Antibody substitutions against a muconolactone isomerase domain protein

How can one antibody surface satisfy exposed hydrocarbon, polar groups and charged side chains at once? This site mixes all three across helices, loops and a strand, and covering a polar group costs energy unless a new partner replaces its water. The target is a muconolactone isomerase domain-containing protein from unclassified Chloroflexota, possibly just one domain of it.

Target: MQFLVLTKAGTTNLPPQVMLQLVRQTFEMVLEKREPRIKQAFSFAGERAGAFIIEAGSAEELSDIVSNLPFSGVVDVSIHALTTTEQALKTIKNAEQRVAQMAPAMGR

Starting Fv: VH: QVQLQQSDAELVKPGASVKISCKASGYSFNFKQIHWAKQKPEQGLEWIGYINTNLNYAKYNEKFKGKATLTADKSSSTAYMQLNSLTSEDSAVYFCKRWAFGHWGQGTTLTVSS VL: DIQMTQSPASLSVSVGETVTITCRASENIRELIAWYQQKQGKSPQLLVYANSYLADGVPSRFSGSGSGTQYSLKINSLQSEDFGSYYCQHLFRGPLTFGGGTRLEIK

Predicted starting complex, target first:
Amino acid sequence: MQFLVLTKAGTTNLPPQVMLQLVRQTFEMVLEKREPRIKQAFSFAGERAGAFIIEAGSAEELSDIVSNLPFSGVVDVSIHALTTTEQALKTIKNAEQRVAQMAPAMGR
Amino acid sequence: QVQLQQSDAELVKPGASVKISCKASGYSFNFKQIHWAKQKPEQGLEWIGYINTNLNYAKYNEKFKGKATLTADKSSSTAYMQLNSLTSEDSAVYFCKRWAFGHWGQGTTLTVSS
Amino acid sequence: DIQMTQSPASLSVSVGETVTITCRASENIRELIAWYQQKQGKSPQLLVYANSYLADGVPSRFSGSGSGTQYSLKINSLQSEDFGSYYCQHLFRGPLTFGGGTRLEIK
Repeated sequence: MQFLVLTKAGTTNLPPQVMLQLVRQTFEMVLEKREPRIKQAFSFAGERAGAFIIEAGSAEELSDIVSNLPFSGVVDVSIHALTTTEQALKTIKNAEQRVAQMAPAMGR
Repeated sequence: QVQLQQSDAELVKPGASVKISCKASGYSFNFKQIHWAKQKPEQGLEWIGYINTNLNYAKYNEKFKGKATLTADKSSSTAYMQLNSLTSEDSAVYFCKRWAFGHWGQGTTLTVSS
Repeated sequence: DIQMTQSPASLSVSVGETVTITCRASENIRELIAWYQQKQGKSPQLLVYANSYLADGVPSRFSGSGSGTQYSLKINSLQSEDFGSYYCQHLFRGPLTFGGGTRLEIK
């Protein structure tokens, strides 16, 4: 199962040199493929933020991967489970069928 | 600026449970790890574990699995550690600390006596 | 999990001496190590972070160094206020374990 993990620079009292070291080591971890379950990583152009595509079998596994990032304690994190567009289409088609089976009063 | 305020000292009987609180102020509690450590008198620091407050994910030192339970309440910006089946070996000062280079709470002294 | 082996466990020294405390990590922690001082009855206080950066207000007689798996805290010209306990902690990846501690006593 794939997850989108967004990171943003948080408020911190760390000296800039330490913050840079944590960020550098996070980039090195990704580029050196020391955590192969991180499938892709992006930096946002013009923002102090990033995105990771992570493959994990559970919320616990994902949480462990994220918590092992060198900068995990100094960035704000949001996590989004992903589906494929094909699966999303199937879900929408099933929902359309259920709505169509309801009384005609809906949406009048 | 973040401050961590821990609950008051506890005097409890063997076999009981206790729940120690660690309230964060001055900061959003989201995406923060709160770490816990134990220190017996005249002894070193033992790392108990952390709670990731956004993921509701706790990781434990194997020594403390079953003894400690780490939880958090984001609405009150408070982390909790529950200690179960208390014995005299659990008498210690317990600290919370915010991630990595953050400040430490003032400590909570737990005394387990018969 | 990464294990931190700290030595010595205790040390009795005189004011003016130089002290070295070491921590060995079970794997490379890439200089993500902190050192703490704890006075009796108090919470630990940060001395050194990210291997070699002194925390604000820490005297320059303290220094951290090392790389890979081997790290040291050095106290030059020990002062009477330096007695207490010292701990290392790695900050590389969870769980973030402490060294066993070093009790520093003034002779």

All structures and outcomes here are computed, and none has been checked by experiment. Binder residues are labelled HC (heavy chain) or LC (light chain), numbered sequentially along each chain, and unlabelled residues belong to the target. Each step alters the incumbent, the best design so far. Substitutions come in groups, so individual causes can only be inferred.

The first step makes LC E31R, LC Y53V and LC F92Y, and computed binding goes down. LC Y53 in CDR-L2 lies against Q17 and V18, while LC E31 and LC F92 only graze the target. The variant has no reliable placement, so its new contacts are unknown, but valine may be too short to cover that helix.

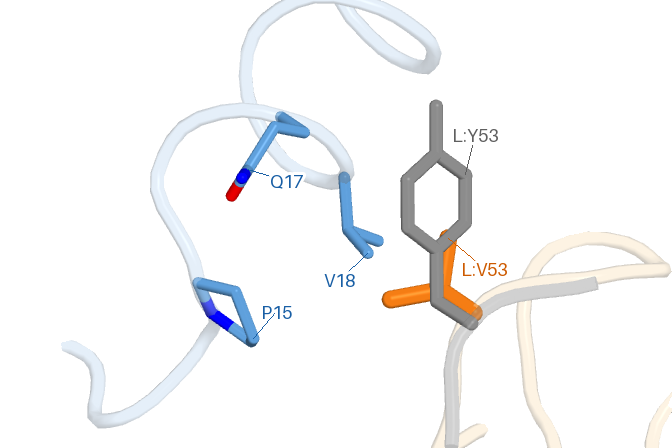
LC Y53V near P15, Q17 and V18, overlaid on the incumbent's pose, with the old side chain gray, the new one orange and target residues blue. Only one of the repeated predictions is pictured each time, with dashes for its possible hydrogen bonds; the text follows the consensus of the predictions, so the two can differ.

HC W99N, HC F101W and LC R30K together give a predicted loss. HC W99 in CDR-H3 covers G73 and V74 and hydrogen bonds to the G73 backbone, and LC R30 in CDR-L1 forms salt bridges with E28 and E32. No convincing complex emerges. Asparagine gives up the broad ring, and lysine keeps the charge without arginine's spread of hydrogen bond donors.

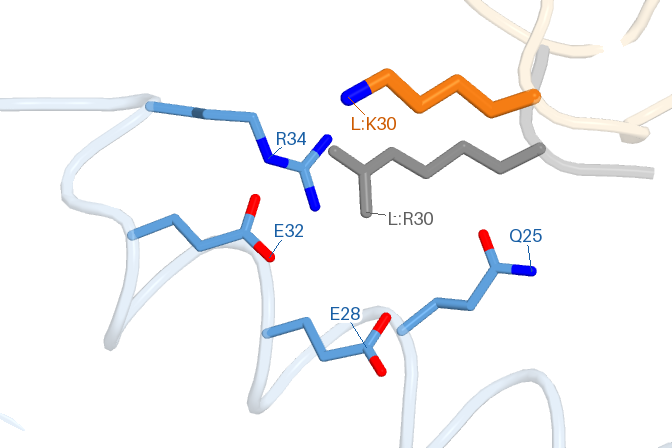
LC R30K on the incumbent's pose, beside Q25, E28, E32 and R34.

With HC Y50N and HC W99N, computed binding falls. HC Y50 in CDR-H2 rests on S67, so both substitutions replace a contacting ring with a small amide. The pose becomes uncertain, plausibly because too little surface remains against the target.

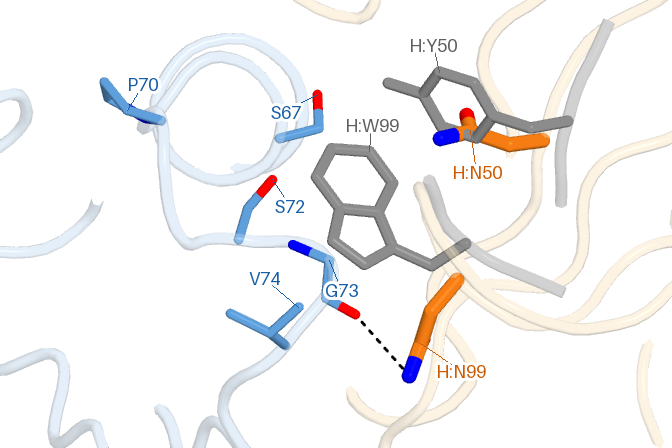
HC Y50N and HC W99N with S67, P70, S72, G73 and V74.

Combining HC Y50N, HC N52T and LC F92E brings a predicted loss. The ring on S67 is removed again, HC N52 nearby gains a branched side chain, and an acid enters CDR-L3 near R34. Opposite charges might attract there, but the model finds no dependable pose to show it.

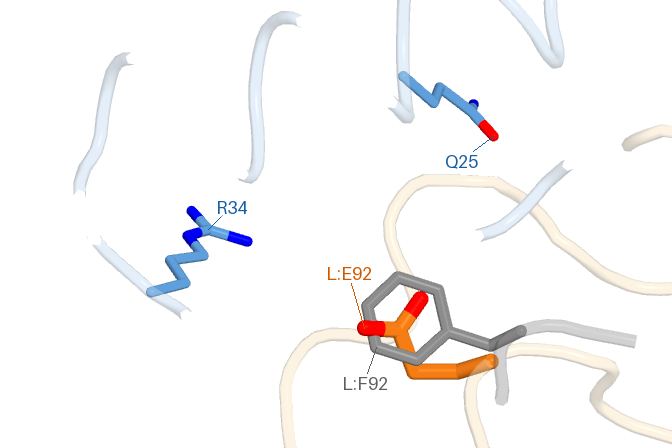
LC F92E near Q25 and R34.

HC F101Y with LC R30K lowers computed binding and leaves the arrangement unresolved. HC F101 in CDR-H3 has no stable contact in the incumbent. Suspicion therefore falls on lysine as a poorer partner for E28 and E32, though the added hydroxyl could also matter.

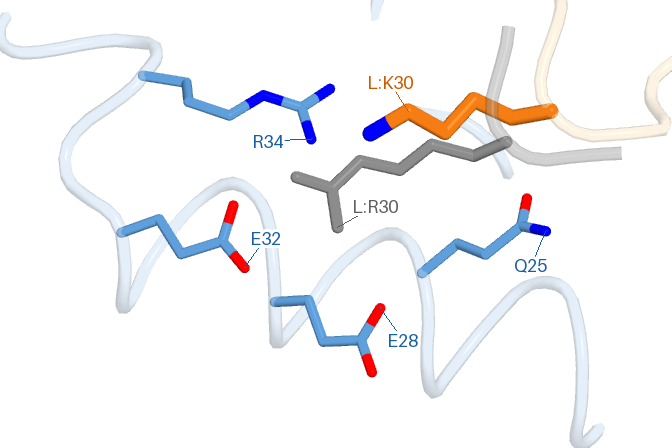
LC R30K among Q25, E28, E32 and R34.

The pair HC K32S and LC Y49E produces a predicted loss. Serine cannot make the salt bridge from HC K32 in CDR-H1 to D76, and glutamate puts charge where the framework ring of LC Y49 covers nonpolar P15 and V18. Either could explain why the variant finds no settled position.

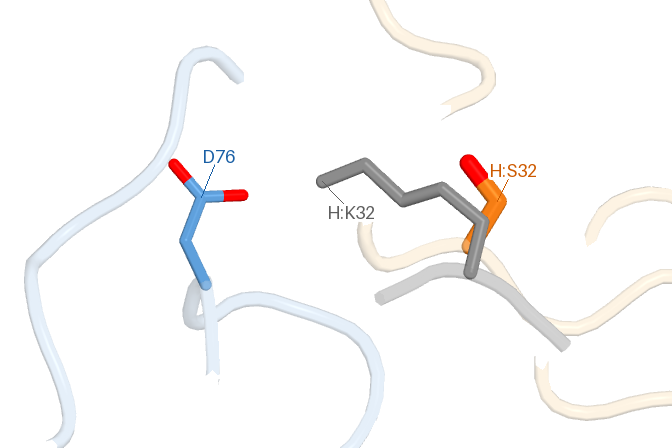
HC K32S and D76, overlaid on the incumbent's pose.

Computed binding goes down with HC F31L and LC L32I. HC F31 makes no lasting contact, whereas LC L32 in CDR-L1 fits against L22 and Q25. Isoleucine branches closer to the backbone and may fit less well, but without a trustworthy pose this is conjecture.

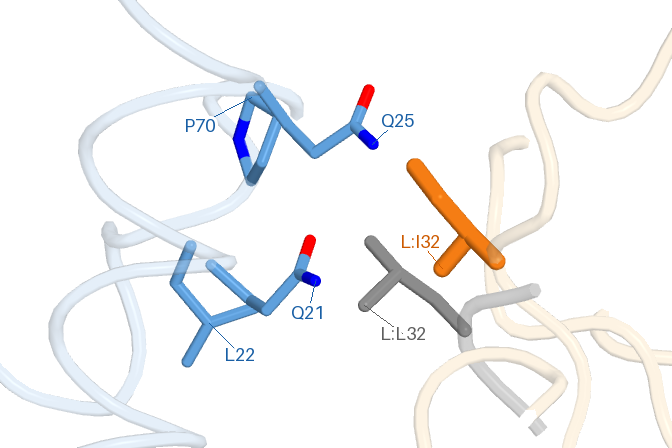
LC L32I with Q21, L22, Q25 and P70.

HC S28T, HC N54L and LC I29L yield a predicted loss and no clear placement. Only HC N54 in CDR-H2 touches the target, lightly, at V77. Leucine there removes hydrogen bonding capacity beside a strand, though contacts this sparse explain little.

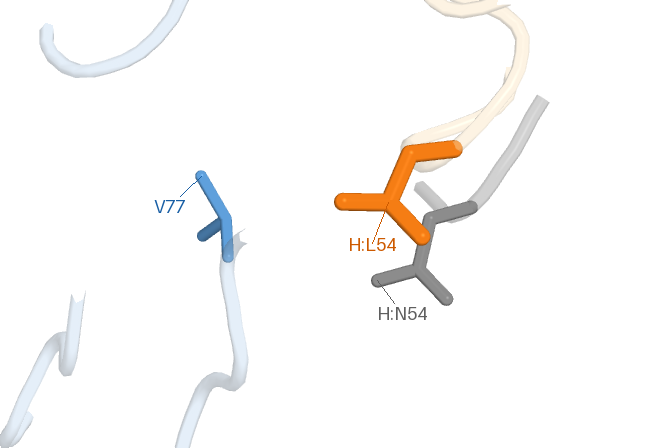
HC N54L beside V77.

For HC N54F with LC R93K, computed binding drops. LC R93 has no steady partner, and the variant cannot be placed with confidence. Like leucine, phenylalanine offers hydrocarbon to V77 but nothing to the polar backbone around it.

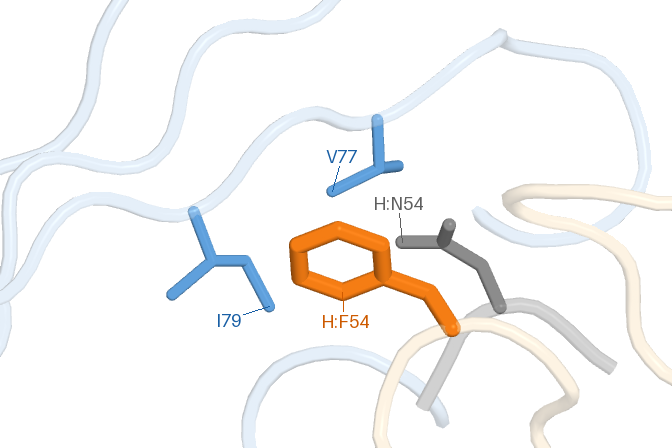
HC N54F near V77 and I79.

HC F101I and LC Y53I result in a predicted loss, with the pose undetermined. Isoleucine, like valine earlier, keeps hydrophobicity over Q17 and V18 but lacks tyrosine's flat face and hydroxyl. Removing the HC F101 ring could also reshape CDR-H3.

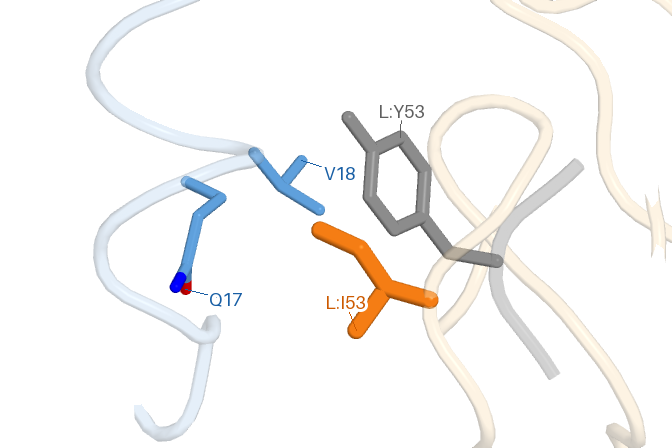
LC Y53I beside Q17 and V18.

Introducing HC N54Q and HC N56D gives a predicted gain. Where asparagine only brushed V77, HC Q54 hydrogen bonds to the backbone of V75 and V77 and lies against D76 and V77. Its extra methylene seems to bring the amide within reach of the strand. HC position 56 makes no steady contact before or after, though an indirect effect is possible. Elsewhere, LC F92 settles against R34 and HC L55 leaves I79. Both substitutions enter the incumbent.

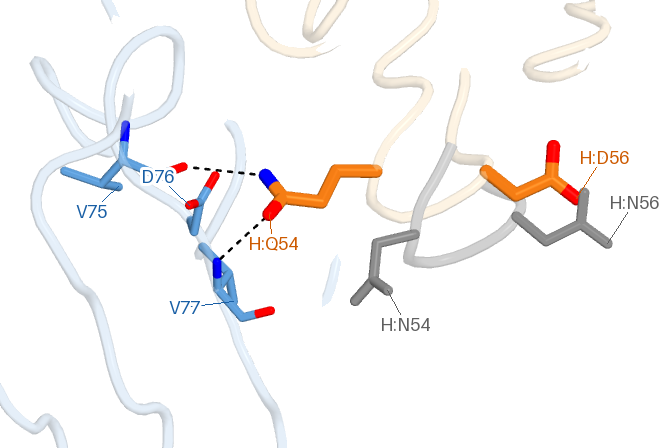
HC N54Q and HC N56D with V75, D76 and V77.

HC Q54W with HC Y57S sends computed binding sharply down, and no credible pose remains. Tryptophan cannot reproduce the amide's pairing with the strand. Serine removes a CDR-H2 ring that spans S63, D64 and S67 and hydrogen bonds to D64, so two anchors probably go at once.

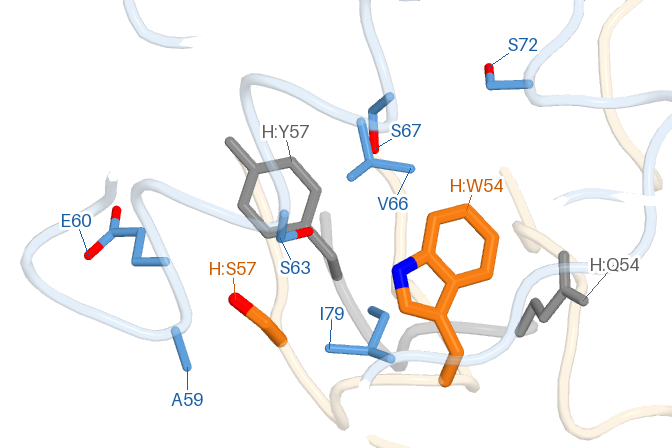
HC Q54W and HC Y57S with A59, E60, S63, V66, S67, S72 and I79.

HC N52Y and HC Q54Y lead to a predicted loss. HC Y52 trades asparagine's hydrogen bond to S67 for packing on V66, S67 and S72. HC Y54 hydrogen bonds to D76 but gives up the backbone of V75 and V77. HC Y50 gains hydrogen bonds to S67 and HC L55 regains I79, yet these additions apparently do not replace what the amides supplied.

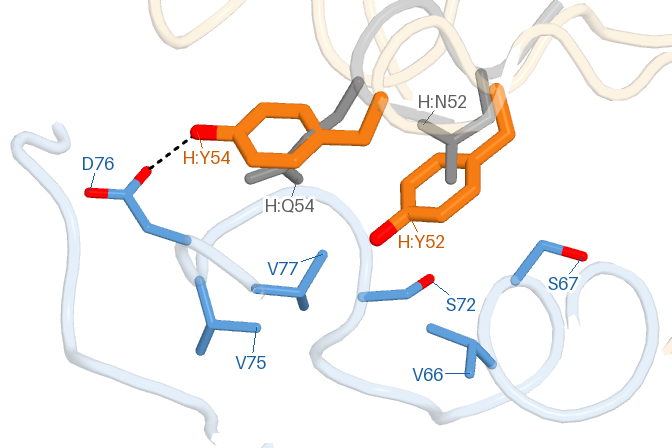
HC N52Y and HC Q54Y with V66, S67, S72, V75, D76 and V77.

A large predicted loss follows HC N30S, HC F101Y and LC Y53R. In this incumbent HC F101 lies on L14 and V18, where a hydroxyl may be hard to accommodate. Arginine puts charge beside the same patch, while HC N30 only skims T11 and T12. The variant's own contacts cannot be established.

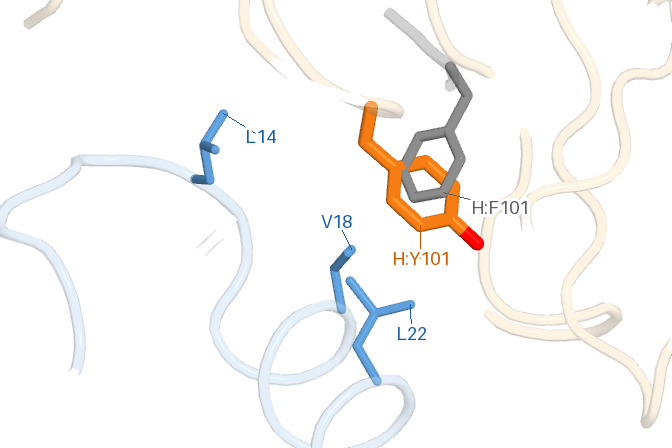
HC F101Y near L14, V18 and L22.

With HC N52M and LC Y49R, computed binding falls steeply and the placement is lost. Methionine forfeits the hydrogen bond to S67. Arginine, like glutamate before it, brings charge to P15 and V18, which seem better suited to a neutral ring.

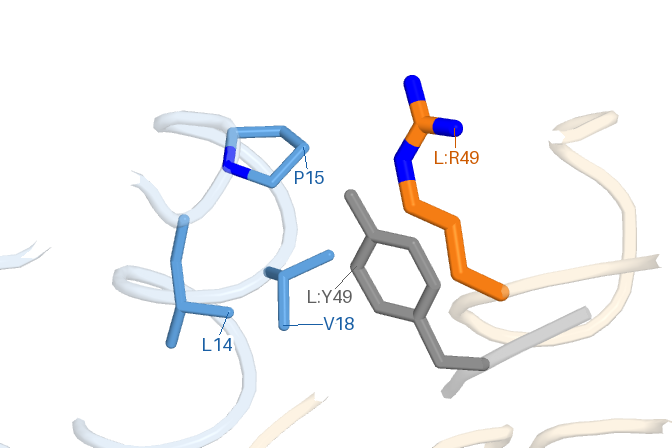
LC Y49R on the incumbent's pose, near L14, P15 and V18.

HC Y57I plus LC Y49G gives a predicted loss. HC I57 touches A59 and S63 but lets go of D64 and S67, and LC G49 makes no steady contact. HC K32 leaves G73 and HC L55 shifts from V66 to I79, while HC Y50 gains a hydrogen bond to S67. The complex holds together in the model, but both helices lose aromatic cover, which likely accounts for the decline.

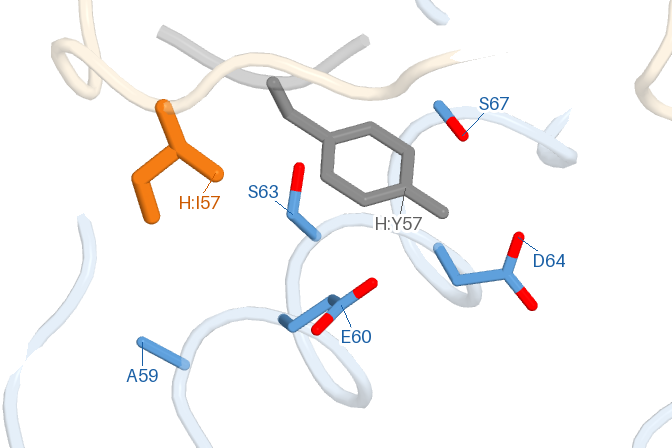
HC Y57I with A59, E60, S63, D64 and S67.

HC N30H, HC Q33F and HC A100L together raise computed binding by a wide margin. In CDR-H1, HC F33 replaces a hydrogen bond to S72 with packing across S67, S72 and G73, whose small size plausibly lets a ring lie close. HC L100 just reaches L14 and L22, which alanine did not, and HC H30 has no steady contact. HC W99 releases V74 and LC F92 releases R34. The ring is the likeliest contributor, though it is never tested alone, and all three substitutions are carried forward.

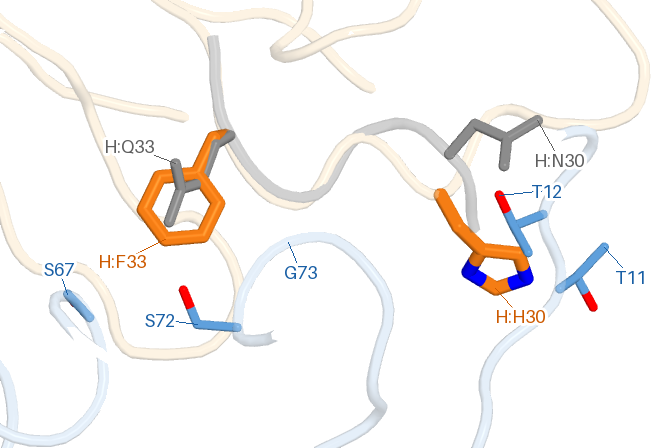
HC N30H and HC Q33F with T11, T12, S67, S72 and G73.

HC N52A with LC R30Y causes a large predicted loss. Alanine cannot hydrogen bond to S67, and tyrosine cannot form salt bridges with E28 and E32. Removing the positive charge near R34 evidently does not compensate, and the variant has no well-defined pose.

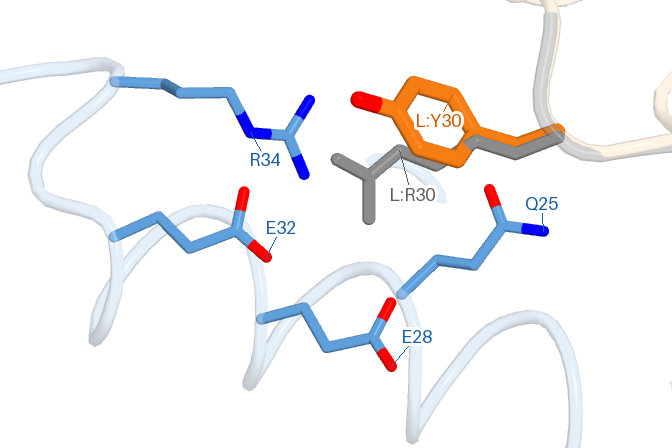
LC R30Y on the incumbent's pose, beside Q25, E28, E32 and R34.

The best design overall carries HC N30H, HC Q33F, HC N54Q, HC N56D and HC A100L, with the LC unchanged. Its computed binding is far above that of the start, and its interface is predicted with moderate confidence.

Final Fv: VH: QVQLQQSDAELVKPGASVKISCKASGYSFHFKFIHWAKQKPEQGLEWIGYINTQLDYAKYNEKFKGKATLTADKSSSTAYMQLNSLTSEDSAVYFCKRWLFGHWGQGTTLTVSS VL: DIQMTQSPASLSVSVGETVTITCRASENIRELIAWYQQKQGKSPQLLVYANSYLADGVPSRFSGSGSGTQYSLKINSLQSEDFGSYYCQHLFRGPLTFGGGTRLEIK

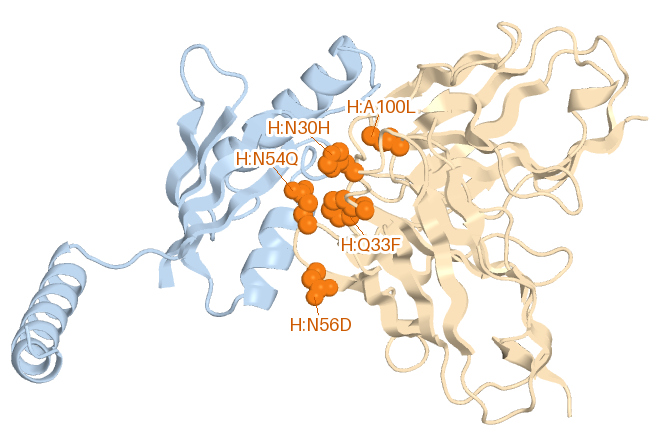
The final complex, with the target pale blue, the binder pale orange and side chains that differ from the start as orange spheres.

The predictions favor a binder that gives each part of this site its own chemistry. The strand at V75 and V77 suits a long amide at HC 54, and S67 suits a short one at HC 52. Rings at HC 33, 50, 57 and 99 cover the surface from E60 to G73, with HC L55 on S63 and V66. The nonpolar patch of L14, P15, V18 and L22 takes HC F101, LC Y49 and LC Y53, supported by LC L32 and LC A50. Positive side chains meet the acids: HC K32 at D76, HC K59 at D64, and LC R30 at E28 and E32.

Although no substitution is isolated, the predictions argue against shrinking the contacting rings, placing charge over P15 and V18, replacing LC R30 even with lysine, or trading the amides at HC 52 and 54 for hydrophobic bulk.